The target is an SsgA family sporulation/cell division regulator from Streptacidiphilus neutrinimicus: MVLEDRVTVTVHSETSGRFSLLCTLRYSPADPYAVQLLFPRLVAHTKPNAWSFSRELLTAGLEGPAGLGDVRVRPAADDQVAMTLYGKNGTATLTVNADRLRSFLLLTQGAVPPGTESRLIDWDLLSEQLSSHTS

The starting design is a 90-residue helical minibinder: MSIEEILEEKIDEYERLADFLDKNKEALSTIYGEKNLKKIYKEYQKEADSLFDKIYKYIGDEKTQIRLLNKLFETVQEFIRVIKEMLEMN

Here is the predicted structure of the unmutated complex.
């Protein structure tokens, strides 16, 4: 069961101000620890680009600054949550309505309760994939 | 809407996309990344080639045809410049 919600994402640029994109929050039991934010295609026949956030990171980020890696999440003004994406040579700062994100997380928690995610992982298949990558 | 107006609106859409990318290069380069930008470039080229062909085929007035071909050519050159700059950021 895949859960999706369309959300407006505001992108903040130091040089050009800001603009908005209509994105999709997506959650799949096939990747039960993560929520994806899908950015719309810019040209026909391309796929949406996805950034992944752990559910735990998003939950923590709704309450205070969280994250140490490529993605950082924190509360922001005007009932928003700010997400900073770190690319190879650049960054992007996004804001999303906090209530929309919180509601989406609650839906995912109803579908796959926190602490039960490992029951959905095929550990034998994952072990085989990790062993084959050494060849 | 005439074929000329349809084709020119398509060129205007491409111009707006190039402008949008140019204004927001750093953020969009981060959001979409190198792999997605390369795919976007390839698909853009295919669509632009198709539009060149349609202008040649369907626009009979020679002055209008030349104007639209030049407009599209300039738009494509700007898009290429912007995409190269964005790829260099990655």
């Amino acid at each position: 069961m895949v859960l999706e919600d369309r959300v407006t994402v505001t992108v903040h640029s130091e040089t050009s101000g800001r603009f908005s994109l209509l994105c999709t929050l997506r959650y799949s039991p096939a990747d039960p620890y993560a929520v994806q934010l899908l950015f719309p295609r810019l040209v026909a026949h391309t796929k949406p680009n996805a950034w992944s956030f752990s559910r735990e990171l998003l939950t923590a980020g709704l309450e205070g600054p969280a994250g140490l890696g490529d993605v950082r999440v924190r509360p922001a003004a005007d009932d928003q949550v700010a997400m900073t994406l770190y690319g190879k040579n650049g960054t992007a700062t996004l804001t999303v309505n906090a209530d929309r994100l919180r509601s989406f997380l609650l839906l995912t928690q109803g579908a796959v309760p926190p602490g039960t995610e490992s029951r959905l992982i095929d550990w034998d298949l994952l072990s085989e994939q990790l062993s084959s990558h050494t060849s | 809407m005439s074929i000329e107006e349809i084709l020119e609106e398509k060129i205007d859409e491409y111009e707006r996309l190039a402008d949008f990318l140019d204004k927001n290069k750093e953020a969009l380069s981060t959001i979409y990344g190198e792999k997605n930008l390369k795919k976007i470039y390839k698909e853009y080229q295919k669509e632009a080639d198709s539009l060149f062909d349609k202008i040649y085929k369907y626009i009979g007035d020679e002055k209008t045809q030349i104007r639209l071909l030049n407009k599209l050519f300039e738009t494509v050159q700007e898009f290429i410049r912007v995409i190269k700059e964005m790829l260099e950021m990655n």

The site combines target strand residues, including V11, F19, W51, L85 and A92, with loops around S16, F39 to N49, and N89. The binder meets it mainly through helices 1 and 2. All structures and effects described here come from computation, and none has been measured. Each trial alters the template, meaning the best design so far, and substitutions always refer to the binder.

In helix 2, binder N36 hydrogen-bonds to target N49, and binder E43 rests against target H45 and T46. Are N36D and E43Y together predicted to weaken or strengthen the grip? They weaken it greatly. The aspartate hardly reaches N49, while the tyrosine lies along target V43, A44 and H45. The lost hydrogen bond may matter, though either substitution could be responsible.

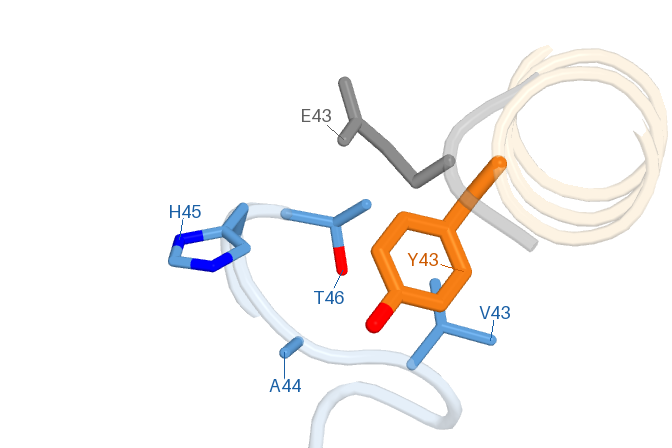
E43Y beside target V43, A44, H45 and T46, with the old side chain gray, the new one orange and target residues blue. Dashes in these pictures mark polar contacts in a single prediction; the text goes by what most predictions agree on, which may be fewer bonds.

In helix 1, binder F20 touches target F19, while binder Y32 nestles among target F39, P40, L42 and N49 and hydrogen-bonds to the P40 backbone. What is the predicted outcome of F20L with Y32V? A large reduction in binding. Leucine still meets F19, but valine keeps only N49. It is probably too short to fill the tyrosine's place, and it has no hydroxyl to offer.

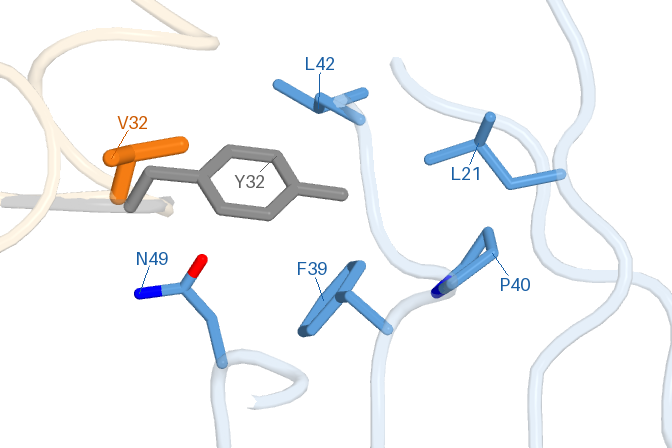
Y32V with target L21, F39, P40, L42 and N49.

Binder A27 grazes target V11, T91 and A92, and binder T30 lies on target L85, G90, T91 and A92. How do A27E and T30I change predicted affinity? They raise it, and this design becomes the template. Glutamate reaches target V11 and hydrogen-bonds to target S13, while isoleucine keeps the threonine's partners and adds target G87. Both a new polar link and better cover of a largely nonpolar patch could contribute.

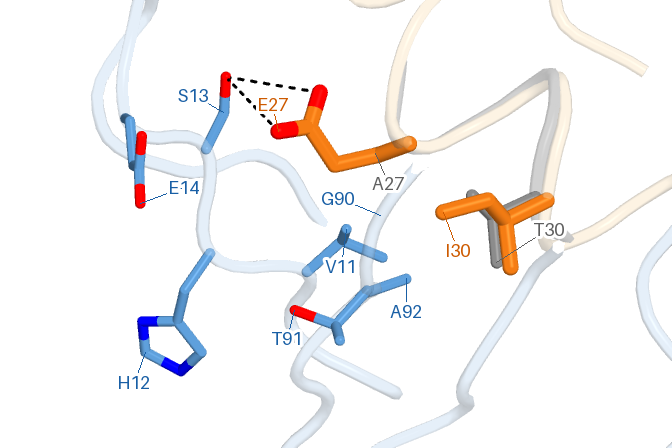
T30I and A27E with target V11, S13, G90, T91 and A92.

With binder F20 against target F19, and binder E43 against target H45 and T46, what consequence is predicted for F20A plus E43N? Greatly reduced binding. Asparagine keeps the glutamate's neighbors, but alanine has no lasting contact with the target. Losing the meeting of two aromatic rings is the likelier cause, although it is not tested alone.

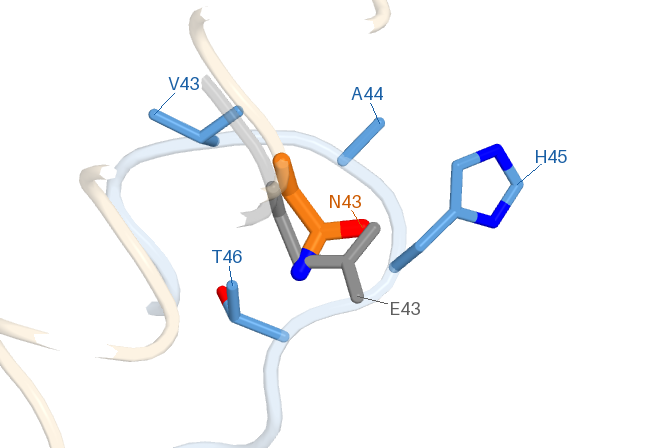
E43N with target V43, A44, H45 and T46.

Binder N24 hydrogen-bonds to target S16 and touches target F19, while binder I40 sits against target L42 and V43. Should N24G with I40L loosen or tighten the modelled grip? It loosens sharply. Leucine retains both partners, but glycine gives up the hydrogen bond and scarcely meets F19. Its flexibility may also unsettle helix 1.

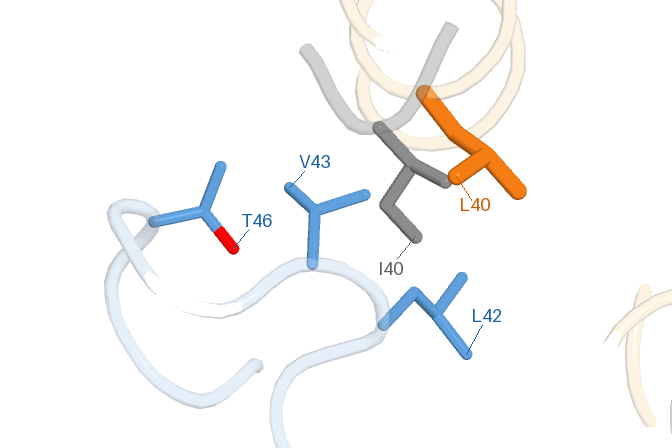
I40L with target L42, V43 and T46.

Binder I31 fits against target V11, F39 and L94, with backbone hydrogen bonds to target N49 and W51. What is the computed outcome of I31V? A reduction in binding. Valine keeps F39 and the backbone bonds but loses V11 and L94. One carbon smaller, it appears to underfill this hydrophobic pocket.

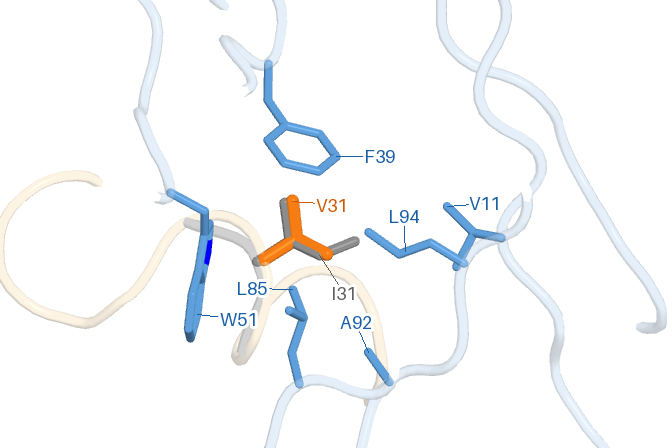
I31V with target V11, F39, W51, L85, A92 and L94.

Binder F20 meets target F19, and binder I30 covers the target patch from L85 to A92. Binder K39 lies near the like charge of target K47, and binder E47 brushes target V43 to H45. How do F20I, I30F, K39V and E47R change predicted affinity? They lower it considerably. Phenylalanine adds target W51, arginine hydrogen-bonds to target A44 and H45, and valine just skims target T46. However, the isoleucine at 20 lets go of F19, a loss that may outweigh the gains.

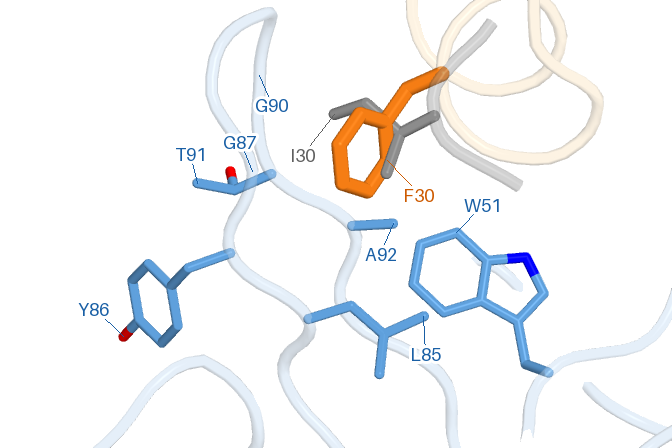
I30F with target W51, L85, G87, G90, T91 and A92.

Starting again from binder F20 on target F19 and binder I30 on the L85 patch, what is predicted for F20W with I30N? Much reduced binding. Tryptophan extends to target L21 and L42, and asparagine hydrogen-bonds to the backbone of target L85, G87 and G90. Those bonds may not repay the cost of stripping water from an amide and losing nonpolar cover, though the bulky tryptophan could also be at fault.

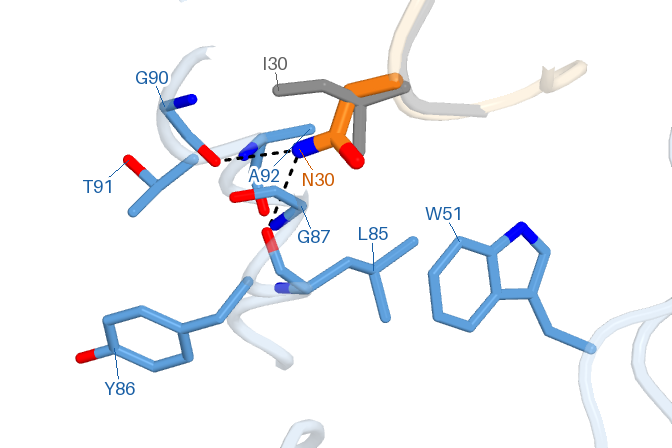
I30N with target W51, L85, G87, G90, T91 and A92.

Binder N36 touches and hydrogen-bonds to target N49. Does N36Y weaken or strengthen the predicted grip? It strengthens it, and Y36 joins the template. The ring lies against target L42, T46 and N49, and the residue hydrogen-bonds to T46 and the L42 backbone. Tyrosine seems to suit this loop because it spans it, offering both a broad surface and a polar tip.

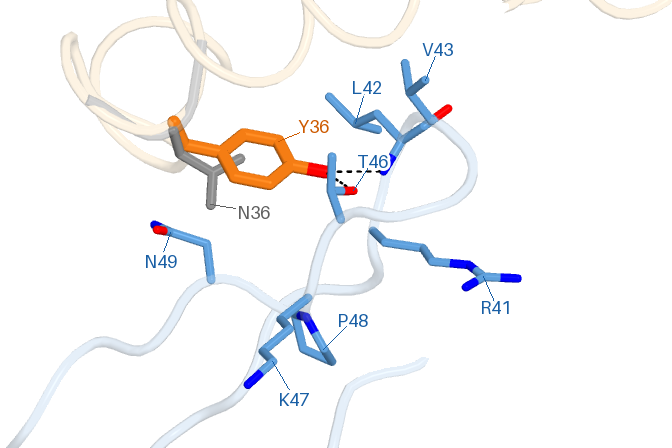
N36Y with target L42, T46, K47, P48 and N49.

Binder L21 only just reaches target L42, and the binder's terminal N90 brushes target K88 and N89. What is the modelled outcome of L21F with N90S? A reduction in binding. Phenylalanine settles against L42, and serine stays marginal. Meanwhile binder Y32 loses its packing with target P40, and binder Y36 with L42, so the new ring may disturb its neighbors.

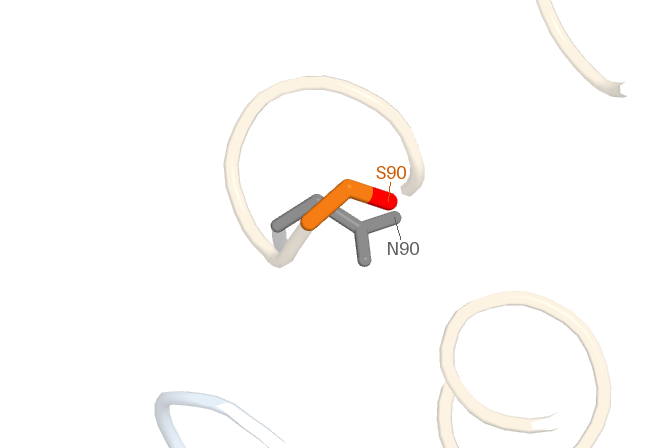
N90S, with no target residue close enough to be drawn.

Binder F20 and N24 touch target F19, binder N24 bonds to target S16, binder K23 skims S16, and binder I30 covers the L85 patch. How do F20Y, K23H, N24H and I30L change computed affinity? They lower it. The contacts at 20 and 24 survive and the histidine at 23 leans on S16, but leucine misses target G87 and G90. Binder L17 and I31 also lose target L42 and L94, respectively. Looser nonpolar packing is a plausible cause.

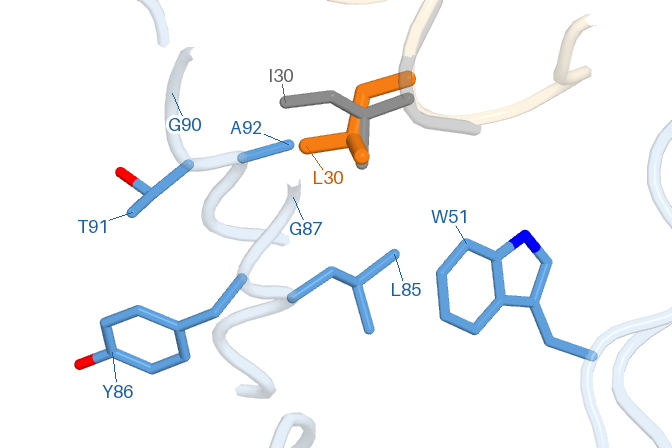
I30L with target W51, L85, G87, G90, T91 and A92.

Binder I31 fills the target's V11, F39 and L94 pocket, binder Y32 bonds to target P40, binder I40 touches target L42 and V43, and binder N90 grazes target K88 and N89. What is predicted for I31L, Y32W, I40Q and N90Q together? Greatly reduced binding. Leucine loses V11, and tryptophan loses F39 and P40. The glutamines form hydrogen bonds, to target V43 and T46 from position 40 and to N89 from position 90, but these apparently cannot offset the poorer central fit.

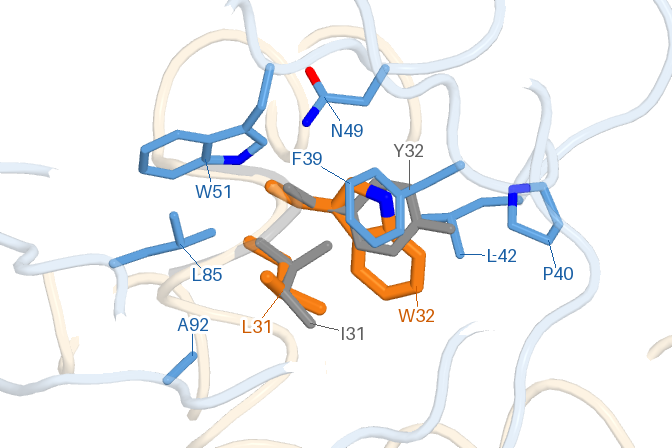
I31L and Y32W with target F39, P40, L42, N49, W51, L85 and A92.

Along helix 2, binder K39 and E43 touch target T46, binder I40 meets target L42 and V43, and binder E47 now hydrogen-bonds to target H45. Do K39T, I40W, E43T and E47T weaken or strengthen the modelled grip? They weaken it greatly. Positions 40 and 43 stay engaged, but 39 nearly lets go and 47 loses its bond. Binder Y36 also stops packing against L42 and T46, perhaps crowded by the tryptophan.

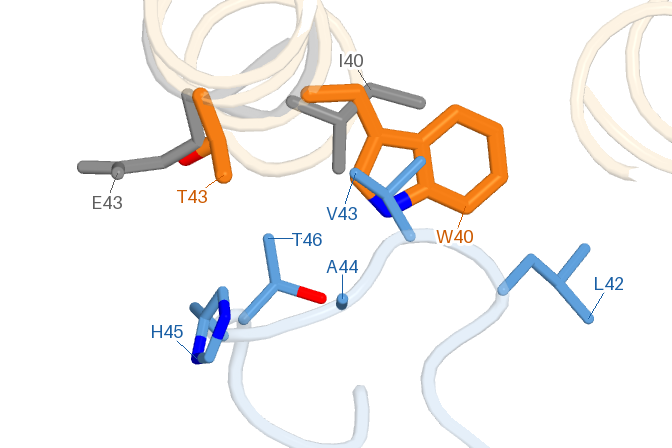
E43T and I40W with target L42, V43, A44, H45 and T46.

Binder L28 rests on target F19, and binder Y36 spans target L42, T46 and N49. What is the predicted outcome of L28Y with Y36E? A large reduction in binding. The new tyrosine adds L42, but glutamate keeps only N49. Undoing the ring's packing and hydrogen bonds at 36 probably explains much of the drop.

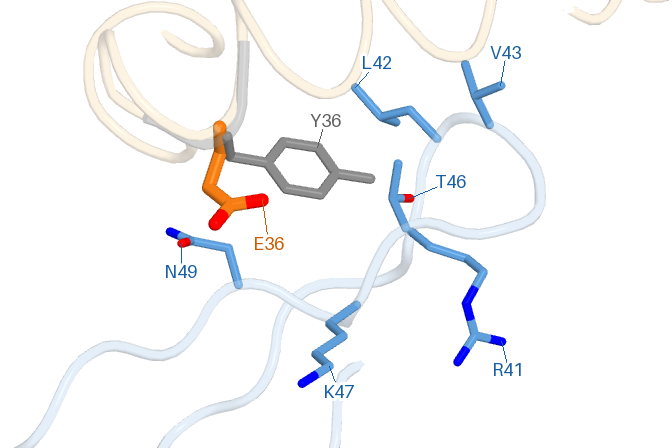
Y36E with target L42, V43, T46, K47 and N49.

In helix 3, binder M89 makes a backbone hydrogen bond to target N89. How does M89L change predicted affinity? It leaves it about the same, and the template stands. The bond persists, as is reasonable for a link that does not use the binder's side chain.

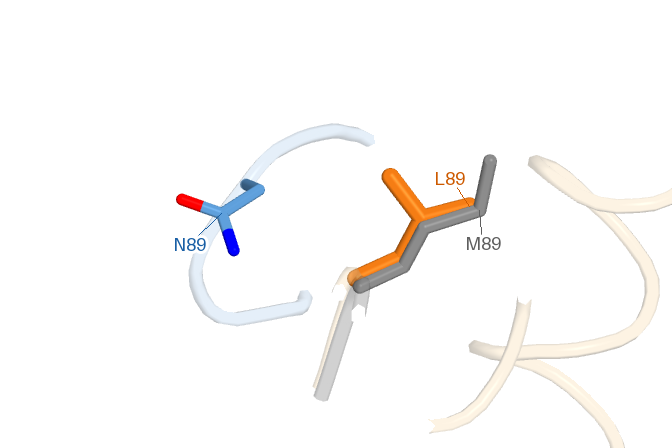
M89L with target N89.

Binder S29, in helix 1, has no lasting contact with the target. What consequence is computed for S29A? Essentially unaltered binding, so serine stays. Alanine makes no steady contact either, suggesting that this position lies outside the working surface.

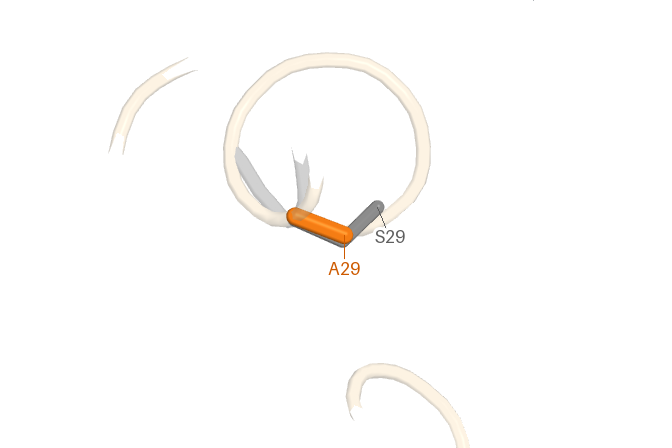
S29A, with no target residue close enough to be drawn.

Binder I31 sits among target V11, F39 and L94. Does I31K weaken or strengthen the predicted grip? It weakens it drastically. The variant cannot be placed on the target with confidence, so its contacts are unknown. Burying a charge in a hydrophobic pocket is the likely obstacle.

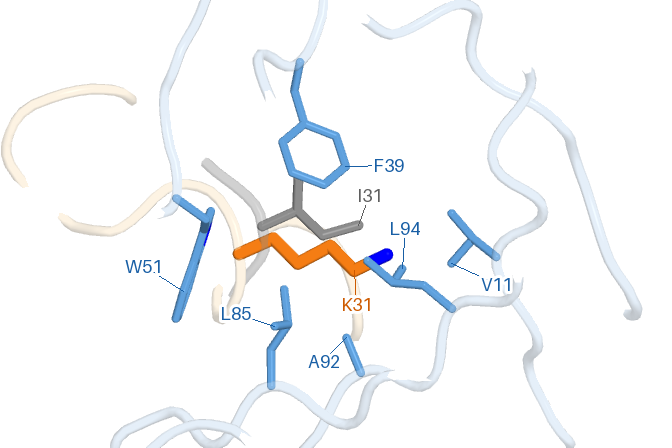
I31K, laid onto the earlier design's pose, with target V11, F39, W51, L85, A92 and L94.

Binder I40 touches target L42 and V43, binder E43 touches target T46, binder Y44 skims V43, and binder M89 bonds to target N89. What is the predicted outcome of I40V, E43Q, Y44F and M89L? An improvement, and all four enter the template. Valine keeps L42, glutamine meets both V43 and T46, and the contacts at 44 and 89 are unchanged. Binder L21, Y32 and Y36 gain target L42, P48 and K47, respectively, though some contacts with P40 and N49 lapse. Since M89L alone is neutral, the gain probably reflects a better fit of helix 2 against the loop.

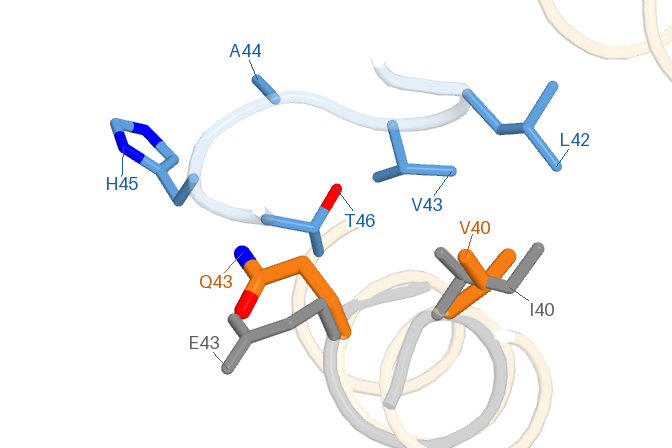
E43Q and I40V with target L42, V43, A44, H45 and T46.

Binder K23 makes only glancing contact with target S16. How does K23R change computed affinity? It leaves it about the same, so lysine stays. Arginine reaches S16 no better, and one long cation seems as good as the other at this edge.

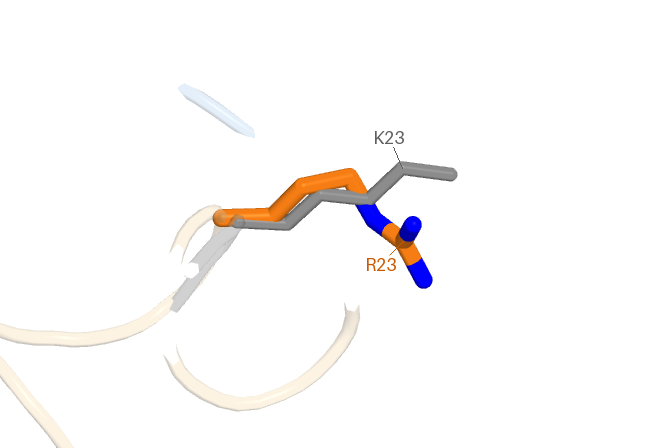
K23R, with no target residue close enough to be drawn.

The best design carries A27E, T30I, N36Y, I40V, E43Q, Y44F and M89L. Its interface is confidently modelled, and it is predicted to bind far better than the start: MSIEEILEEKIDEYERLADFLDKNKEELSIIYGEKYLKKVYKQFQKEADSLFDKIYKYIGDEKTQIRLLNKLFETVQEFIRVIKEMLELN

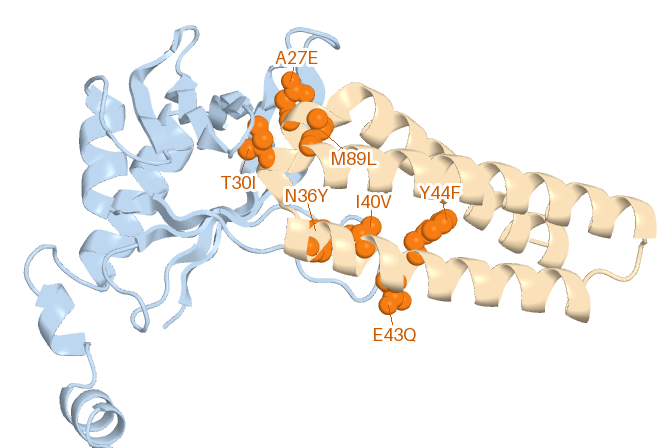
The final complex, with the target pale blue, the binder pale orange and side chains that differ from the start shown as orange spheres.

For this target, the predictions favor a close-fitting hydrophobic center flanked by aromatic and hydrogen-bonding side chains. The clearest preferences are isoleucine at binder position 31, filling the target's V11, F39 and L94 pocket, and tyrosine at 36, spanning the target loop around L42 and T46. At 31, avoid both shortening and charge.

Evidence from combined substitutions also favors, on the binder, F20 against target F19, N24 and E27 bonding to target S16 and S13, I30 over the target's L85 patch, and Y32 bonding to the target's P40 backbone. A compact valine at 40 and a neutral glutamine at 43 appear to suit the loop, while binder positions 23, 29 and 89 tolerate conservative swaps. The models argue against stripping the rings from 20, 32 or 36, and against adding bulk or hydrogen bonds at the expense of the central packing.